Minibinder mutations against a DUF6265 domain-containing protein

Target, a DUF6265 domain-containing protein from Pseudomonadota (possibly one domain of it): MRLRIVVTGLWLLLGPAGASAAGEPVAVLRLEPGAASPPAQIADLAWLAGRWVGEGFGGTAEDVIAPAAGGQMMGMFRHSRADGTVNFYEFYVFAEHGGSLTQRLKHFSLPLAGWEEKDEFVAFPLVAIEARAAYFDGLSYVLGDDGGLTVAVRVAEDQVARFRYRRAD

Starting binder, a helical minibinder of 67 residues: DDERRFKYLFLAAMLMMADGDDAEKLEKIFLSMDDDEFEALLKKFNDSGLSFEEFYKEFIKEYDKKQ

The two are predicted to dock like this:
């Protein structure tokens, strides 16, 4: 069984429910060397709070993002294979940093064994922010008019993984 | 300038393409790599001209031959 990673976008569009929007894939941006992140506050991400579930990649993906507290929003991610077995987890925090925002993230195997070292993390500083879109360096969140959330992450220089979510209530 | 942990993002992407048996192999391999080893793998990928999915298939095939 395979997950399709969006190299061309067409793989997601050909998938079952949860495929990305046709024709205009969500952009993944890069913070220019030496550039400062734009001013932003954690309240600017309030629209991200909630439970988000998507089908695709040969299984399901889920993000759960808590409402803001103390200048932060914590979240977690789980990928499950088509046979229902859990694949891996992530824990992350959106936080105010230097007058802007950053997301910091760690990955875990099933026995909650971390991949990153104790003081190591993956970091995504903010590049641009809009009323319903947040573009971090290599990671984008866009809330569509239909209430669907697209999350796009650069996983290699020319490779972007895209998740299309619906809010789960 | 800040180091990005592409190894972990790359591993996560490969795990999404893998079944449970292949996932265990991938975790063992990637989590034991040092930075130089991962950089060499990334160069091999970039030089291969393969899609990410094609590279994954060849990667697993090569690993299975070494068993």
């Amino acid at each position: 069984m395979r997950l399709r990673i969006v190299v061309t976008g067409l793989w997601l569009l050909l998938g079952p429910a949860g495929a990305s929007a046709a024709g205009e894939p969500v952009a993944v941006l890069r913070l220019e060397p030496g550039a400062a992140s734009p001013p932003a506050q954690i309240a600017d991400l309030a629209w991200l709070a909630g439970r988000w579930v998507g089908e695709g990649f040969g299984g399901t993906a889920e993000d759960v993002i808590a409402p803001a507290a103390g200048g932060q929003m914590m979240g977690m991610f789980r990928h499950s294979r088509a046979d229902g077995t859990v694949n891996f987890y992530e824990f992350y925090v959106f936080a105010e940093h230097g007058g802007s925002l950053t997301q910091r993230l760690k990955h875990f195997s099933l026995p909650l064994a971390g991949w990153e070292e104790k003081d190591e993390f993956v970091a995504f500083p903010l590049v641009a922010i809009e009323a319903r879109a947040a573009y971090f360096d290599g990671l984008s969140y866009v809330l569509g008019d239909d209430g669907g959330l697209t999350v796009a992450v650069r996983v290699a220089e020319d490779q972007v993984a895209r998740f299309r979510y619906r809010r789960a209530d | 300038d800040d180091e990005r942990r592409f190894k972990y993002l790359f591993l996560a992407a490969m795990l999404m393409m893998a079944d449970g048996d292949d996932a265990e192999k991938l975790e063992k391999i990637f989590l034991s790599m040092d930075d130089d080893e991962f950089e060499a793998l990334l160069k091999k990928f970039n030089d291969s001209g393969l899609s990410f999915e094609e590279f994954y298939k060849e990667f697993i095939k090569e690993y299975d031959k070494k068993q």

The site is a set of target strands and their adjoining loops, with binder helix 1 lying across them. Binder F6, L9, F10 and A13 face target V155 and A156, while binder Y8, L11, A12 and L15 gather around target W115. Binder M16 reaches an aromatic cluster formed by target F77, H79, F88 and F163. All structures and outcomes here are model predictions, and none comes from an experiment.

Each mutant is made from, and compared with, the working design, meaning the best design so far. Mutations always refer to the binder.

Per the model, L15V probably enhances recognition of the target. In helix 1, the leucine touches target F88 and W115 and makes a backbone hydrogen bond to target N87. Valine keeps the bond and F88 but gives up W115. Elsewhere, binder R5 gains a salt bridge to target D137, binder M17 meets target F57, and binder E27 meets target W115. The shorter side chain may let the binder settle more favorably. This mutant becomes the working design.

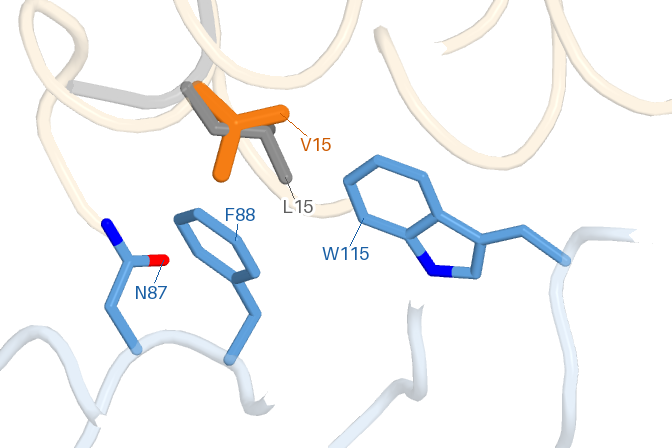
L15V beside target N87, F88 and W115, with the old side chain in gray, the new one in orange and target residues in blue. Each close-up shows one of several predicted models, with close polar atoms joined by dashes; a bond that most other predictions lack is treated as absent in the text.

Here's the takeaway for F6I/A13F/A23E/F52M: predicted binding deteriorates. Binder I6 only grazes target R154, V155 and A156, where the phenylalanine rested, and M52 in helix 4 lets go of target V155 and Q159. Binder F13 adds target F57 and A161, and binder E23 forms a salt bridge with target R81, but the backbone bond to target N87 disappears. The losses may outweigh the additions, though no one mutation can be blamed. None is kept.

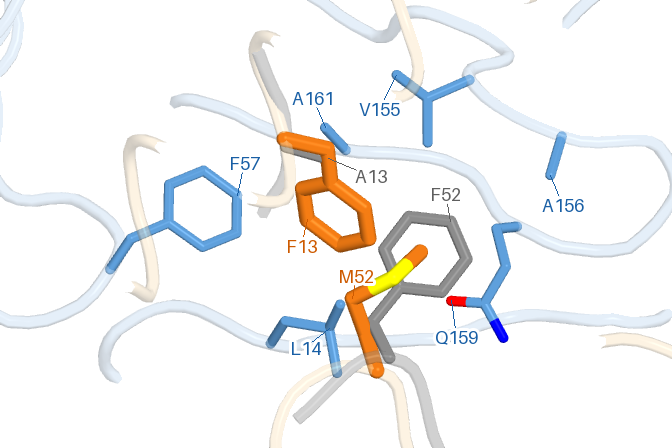
A13F and F52M, with target F57, V155, A156, Q159 and A161.

The predicted binding outcome for F10M/E27I/E53D, against the working design, is a gain. Binder M10 touches target A156 just as the phenylalanine does. In helix 2, I27 gives up the glutamate's hydrogen bond to target S109 but stays against target W115, whose indole ring plausibly prefers a nonpolar neighbor. Position 53 has no lasting target contact either way. Binder F6 also picks up target E157, and binder V15 reaches W115. The credit cannot be divided, and all three mutations are carried forward.

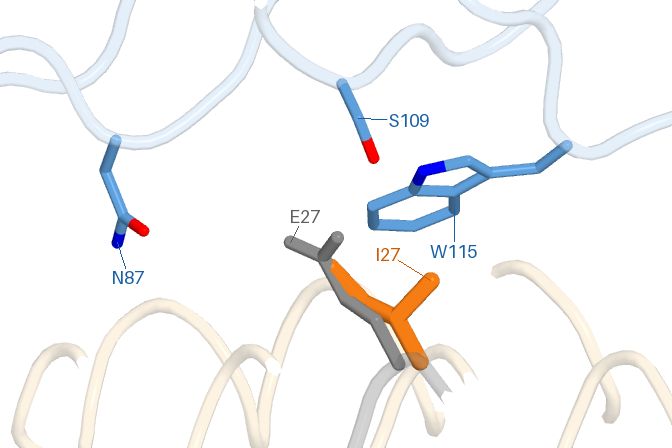
E27I, with target N87, S109 and W115.

If G20P/K44Q/K66Q is introduced, the computed verdict for binding is essentially no change. Proline in helix 2 leans on target R81, which the glycine only brushes, while binder positions 44 and 66 stay off the interface. The binder shifts on the target without apparent benefit, and the working design stands.

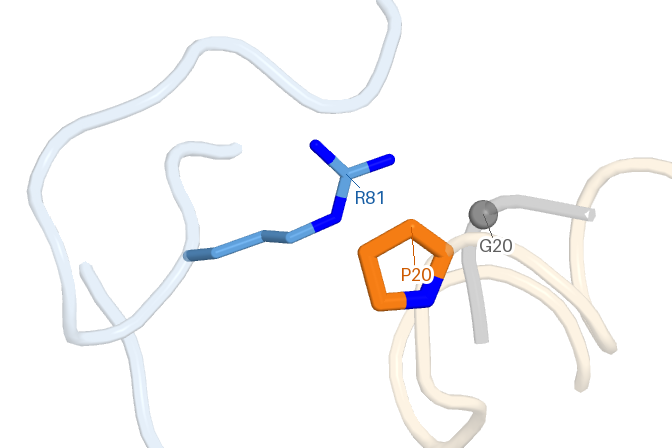
G20P, with target R81.

Upon M10I/L11M/G49L/F52S, the complex is predicted to form far less readily. Binder I10 loses target A156, and the small, polar S52 loses target V155 and Q159. Binder M11 still touches target W115, and L49, in a binder loop, makes no steady contact. The binder moves, separating its F6 from target E157 and its F45 from target Q159. The losses cluster along target residues 155 to 159, which suggests that this edge of the interface loosens. The mutant is dropped.

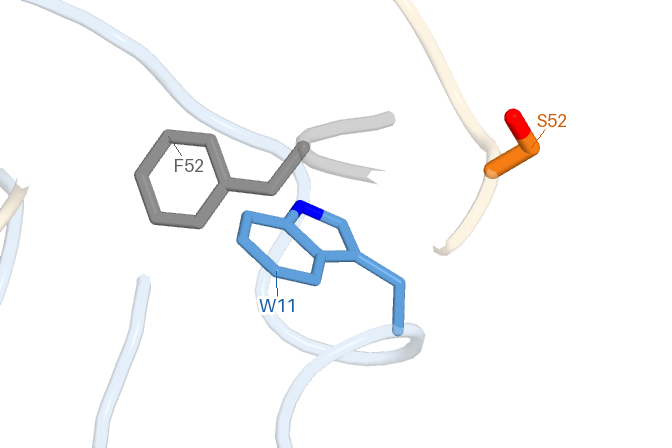
F52S, with target W11 and the old binder superimposed on the new pose.

Following M16R, the binder is expected to bind the target more weakly. Arginine touches the same target residues as methionine (F57, F77, H79, F88 and F163) and adds a salt bridge to target E90. A likely explanation is that stripping water from a charged group in this largely aromatic pocket costs more than the salt bridge returns. An extra interaction need not mean a better interface, and M16 stays.

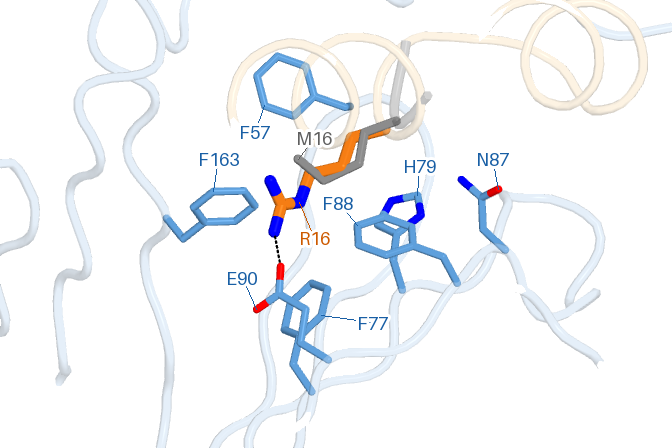
M16R, with target F57, F77, H79, F88, E90 and F163.

Per the model, F6E/M16A/F52L probably leaves recognition of the target intact. Binder E6 only skims the target stretch around A156, binder A16 retains just F57 of the target's aromatic pocket, and binder L52 keeps target Q159 but not V155. Binder L9 also loses target V122, and binder M10 loses target A156. The contacts do not explain why so much lost packing is tolerated. The working design is unchanged.

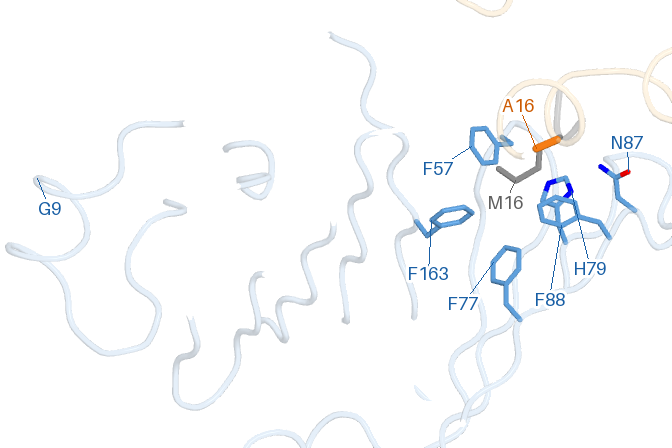
M16A, with target F57, F77, H79, F88 and F163.

The takeaway for R5A/M10N/N46G/S48L is that modelled binding deteriorates sharply. Binder R5, in helix 1, forms a salt bridge with target D137 and hydrogen bonds to the backbone of target A123 and D137. Alanine can do neither and keeps only the contact with target V122. Binder N10 trades target A156 for a hydrogen bond to the backbone of target V155, while positions 46 and 48 in helix 3 remain out of contact. The binder shifts and sheds contacts around target E157 and Q159. Losing the polar anchor may contribute, but it is not isolated here. Nothing is retained.

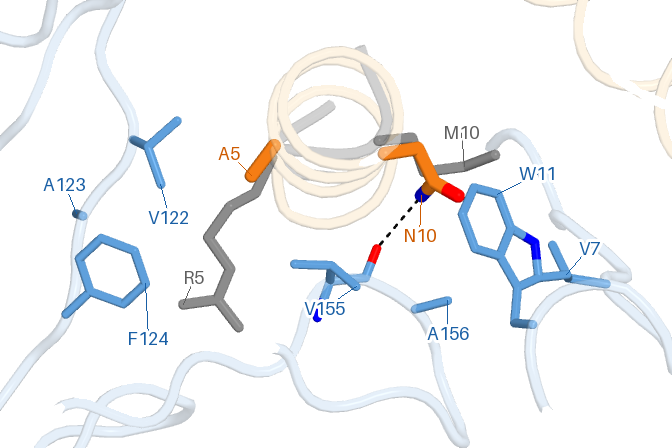
R5A and M10N, with target V122, A123, F124, V155 and A156.

Compared with the working design, the predicted binding outcome for G20P alone is a wash. Proline again turns the glycine's glancing approach to target R81 into a real contact, which by itself seems to be worth little. The working design keeps its glycine.

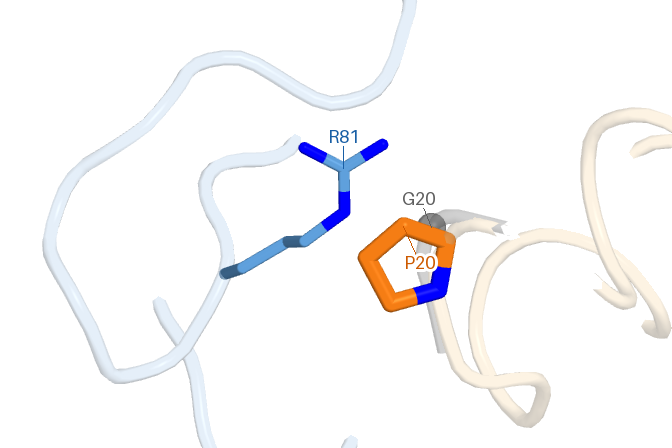
G20P, shown beside target R81.

If R5Y is introduced, the model's verdict for binding is impairment. Tyrosine still lies against target V122, but the salt bridge to target D137 and the hydrogen bonds to the target backbone are gone. Binder F6, M10 and F52 also lose target E157, A156 and V155, respectively. As a single mutation, this suggests that position 5 benefits from a flexible, positively charged hydrogen-bond donor, for which bulk is no substitute. The mutation is rejected.

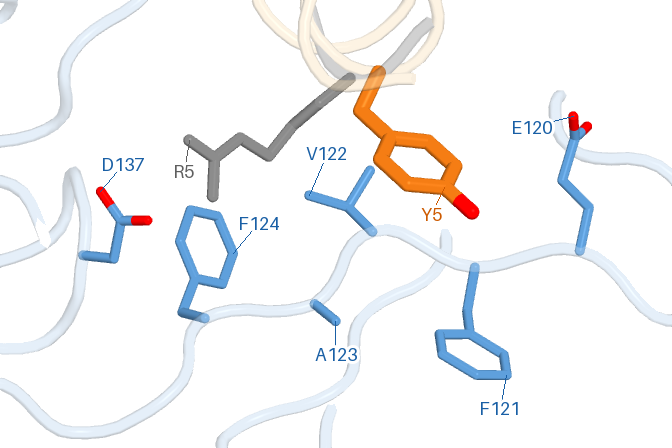
R5Y, with target V122, A123, F124 and D137.

Upon D47N, the modelled complex forms about as readily as before. Neither aspartate nor asparagine at this helix 3 position holds a contact with the target, so removing the charge presumably matters little. The mutation is not adopted.

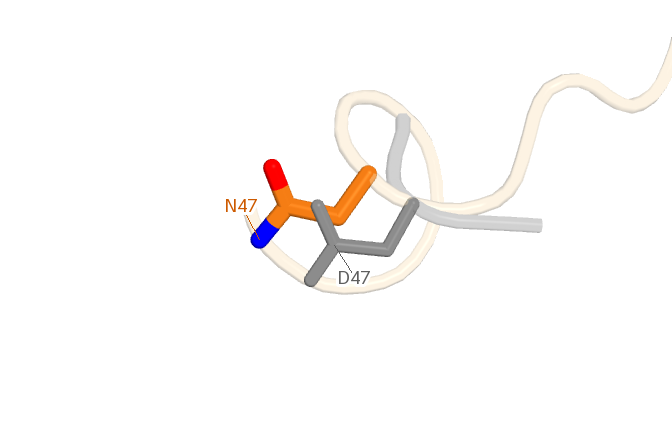
D47N, with no target residue near enough to be drawn.

Following L9I/A13E/V15I/D47N, the binder is predicted to bind much more weakly. Binder I9 keeps target F124 and V155 but loses V122. Binder E13 puts a charge against target F57 and V155, both nonpolar, while binder I15 keeps the valine's contacts and adds packing against target N87. Binder F6, M10 and I27 lose target E157, A156 and W115, respectively. The altered branching at 9 and the poorly placed charge at 13 are plausible causes, though neither is tested alone. The mutant is discarded.

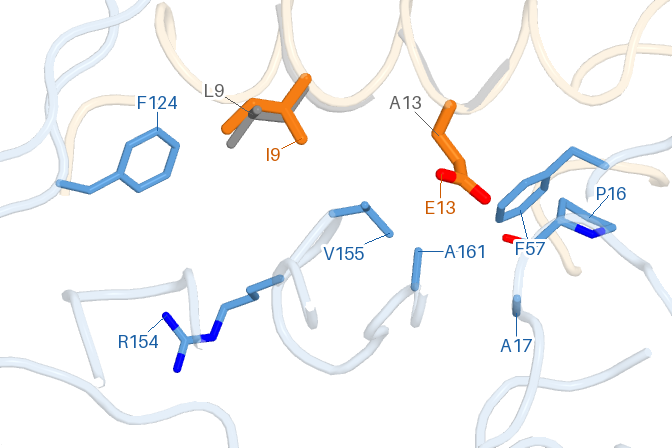
L9I and A13E, with target F57, F124 and V155.

Per the model, R5K/G20P/F52L/K66Q probably improves recognition of the target. Binder K5 preserves the arginine's salt bridge to target D137 and its bonds to the backbone of target A123 and D137, and it touches target F124 as well as V122. Binder P20 rests on target R81, binder L52 only grazes target V155 and Q159, and Q66 in helix 4 stays clear. G20P is neutral alone, and F52L and K66Q each appear in a neutral mutant, so the lysine is a reasonable candidate, but a combined effect is also possible. All four enter the working design.

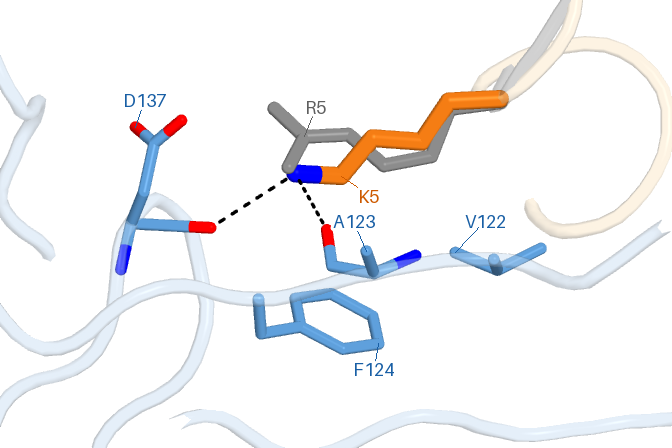
R5K, with target V122, A123, F124 and D137.

Here's the takeaway for Y8R/L9F/M16H: predicted binding deteriorates severely. The model cannot place this mutant reliably, so only the old contacts offer clues. Binder Y8 hydrogen bonds to target E120 and lies against target W115, E116 and V122. Binder L9 fits among target V122, F124 and V155, and binder M16 occupies the aromatic pocket. Changing charge, size and polarity together probably disrupts this face of helix 1. The working design stands.

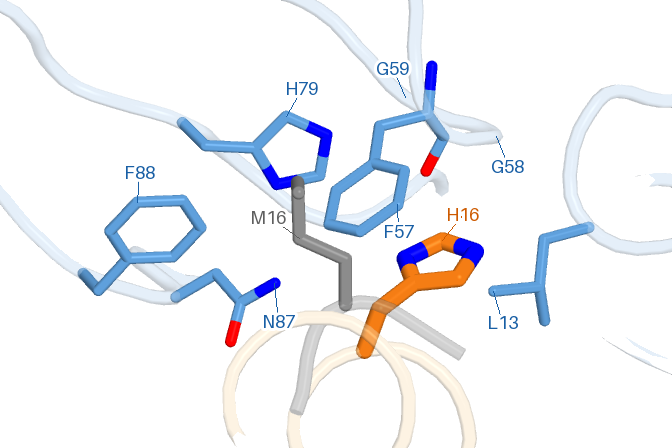
M16H, with target F57, H79, N87 and F88.

The computed binding outcome for F6Y/M17W/I27F, relative to the working design, is a loss. Binder Y6 keeps target R154, V155 and A156 but not E157. Binder W17 and F27 touch target F57 and W115, respectively, as the smaller residues do. Meanwhile binder M10 loses target A156, binder V15 loses W115, and binder M16 loses target F77. The larger side chains find no new partners and may hold their neighbors away from the surface. They are not carried forward.

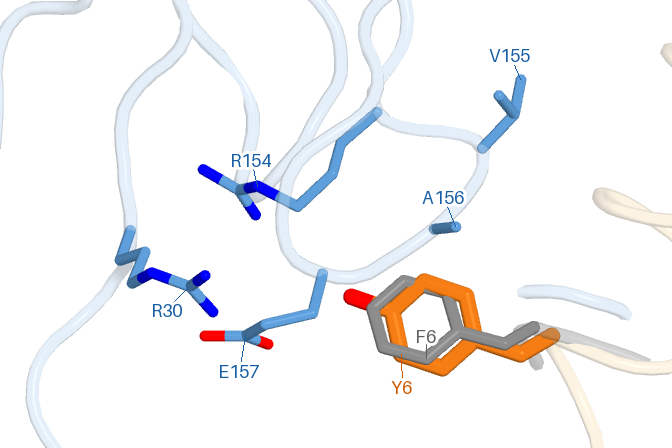
F6Y, with target R154, V155, A156 and E157.

If L9Y/M10E/M16A/L52P is introduced, the predicted verdict for binding is severe impairment. No trustworthy arrangement of the complex emerges, so the new contacts are unknown. Tyrosine may crowd the leucine's place among target V122, F124 and V155, glutamate would bring charge beside target A156, and proline could distort helix 4. M16A also appears in a neutral mutant, so it is unlikely to be the whole cause. The mutant is set aside.

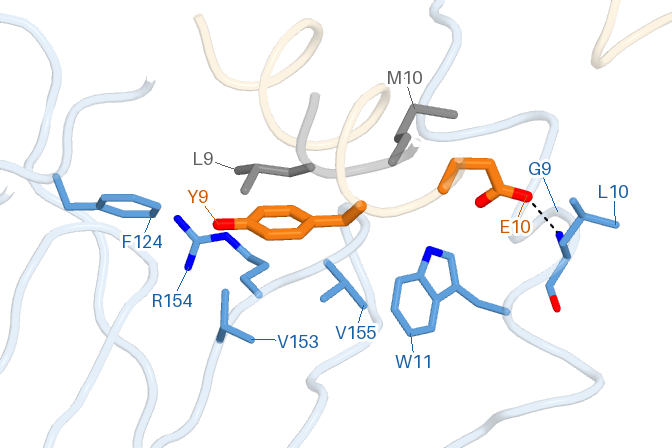
L9Y and M10E, with target F124, V153, R154 and V155.

The best design overall carries R5K/F10M/L15V/G20P/E27I/F52L/E53D/K66Q. It is predicted to bind far better than the starting binder, and its interface is modelled with confidence.

Final sequence: DDERKFKYLMLAAMVMMADPDDAEKLIKIFLSMDDDEFEALLKKFNDSGLSLDEFYKEFIKEYDKQQ

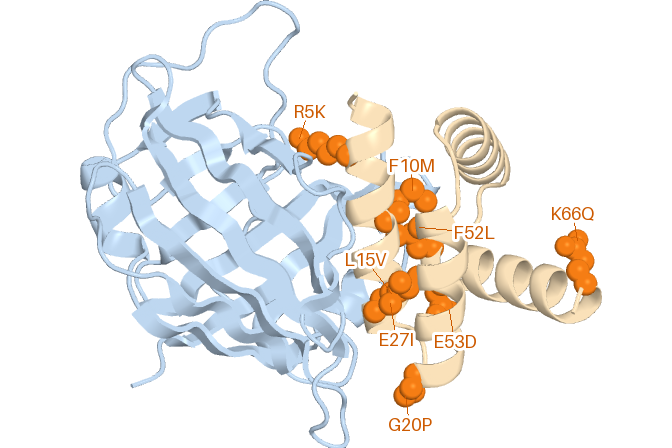
The whole final complex, with the target in pale blue, the binder in pale orange and side chains that differ from the start as orange spheres.

For this target, the predictions favor a binder whose helix 1 presents a mostly nonpolar face with polar anchors at one end. Position 5 does best with a flexible positive side chain, lysine or arginine, that reaches target D137 and the nearby backbone. Binder R4 and Y8 engage target E120. Along the helix, the favored set is F6, L9, M10 and a small A13 around target V155 and A156, valine rather than leucine at 15 beside target F88, and an uncharged residue at 16. Methionine there spans the aromatic pocket, although alanine is tolerated in one combination. Binder Y8, L11, A12, V15, I27 and L31 give target W115 a hydrophobic surround, and binder F45 meets target Q159.

The clearest things to avoid, each shown by a single mutation, are arginine at 16 and tyrosine at 5. With less certainty, because the mutations come in groups, the predictions also disfavor replacing L9, enlarging A13, putting polar residues at 10, and adding aromatic bulk at 6, 17 and 27 together. Binder positions off the interface, such as 44, 47 and 66, appear to accept mild polar substitutions.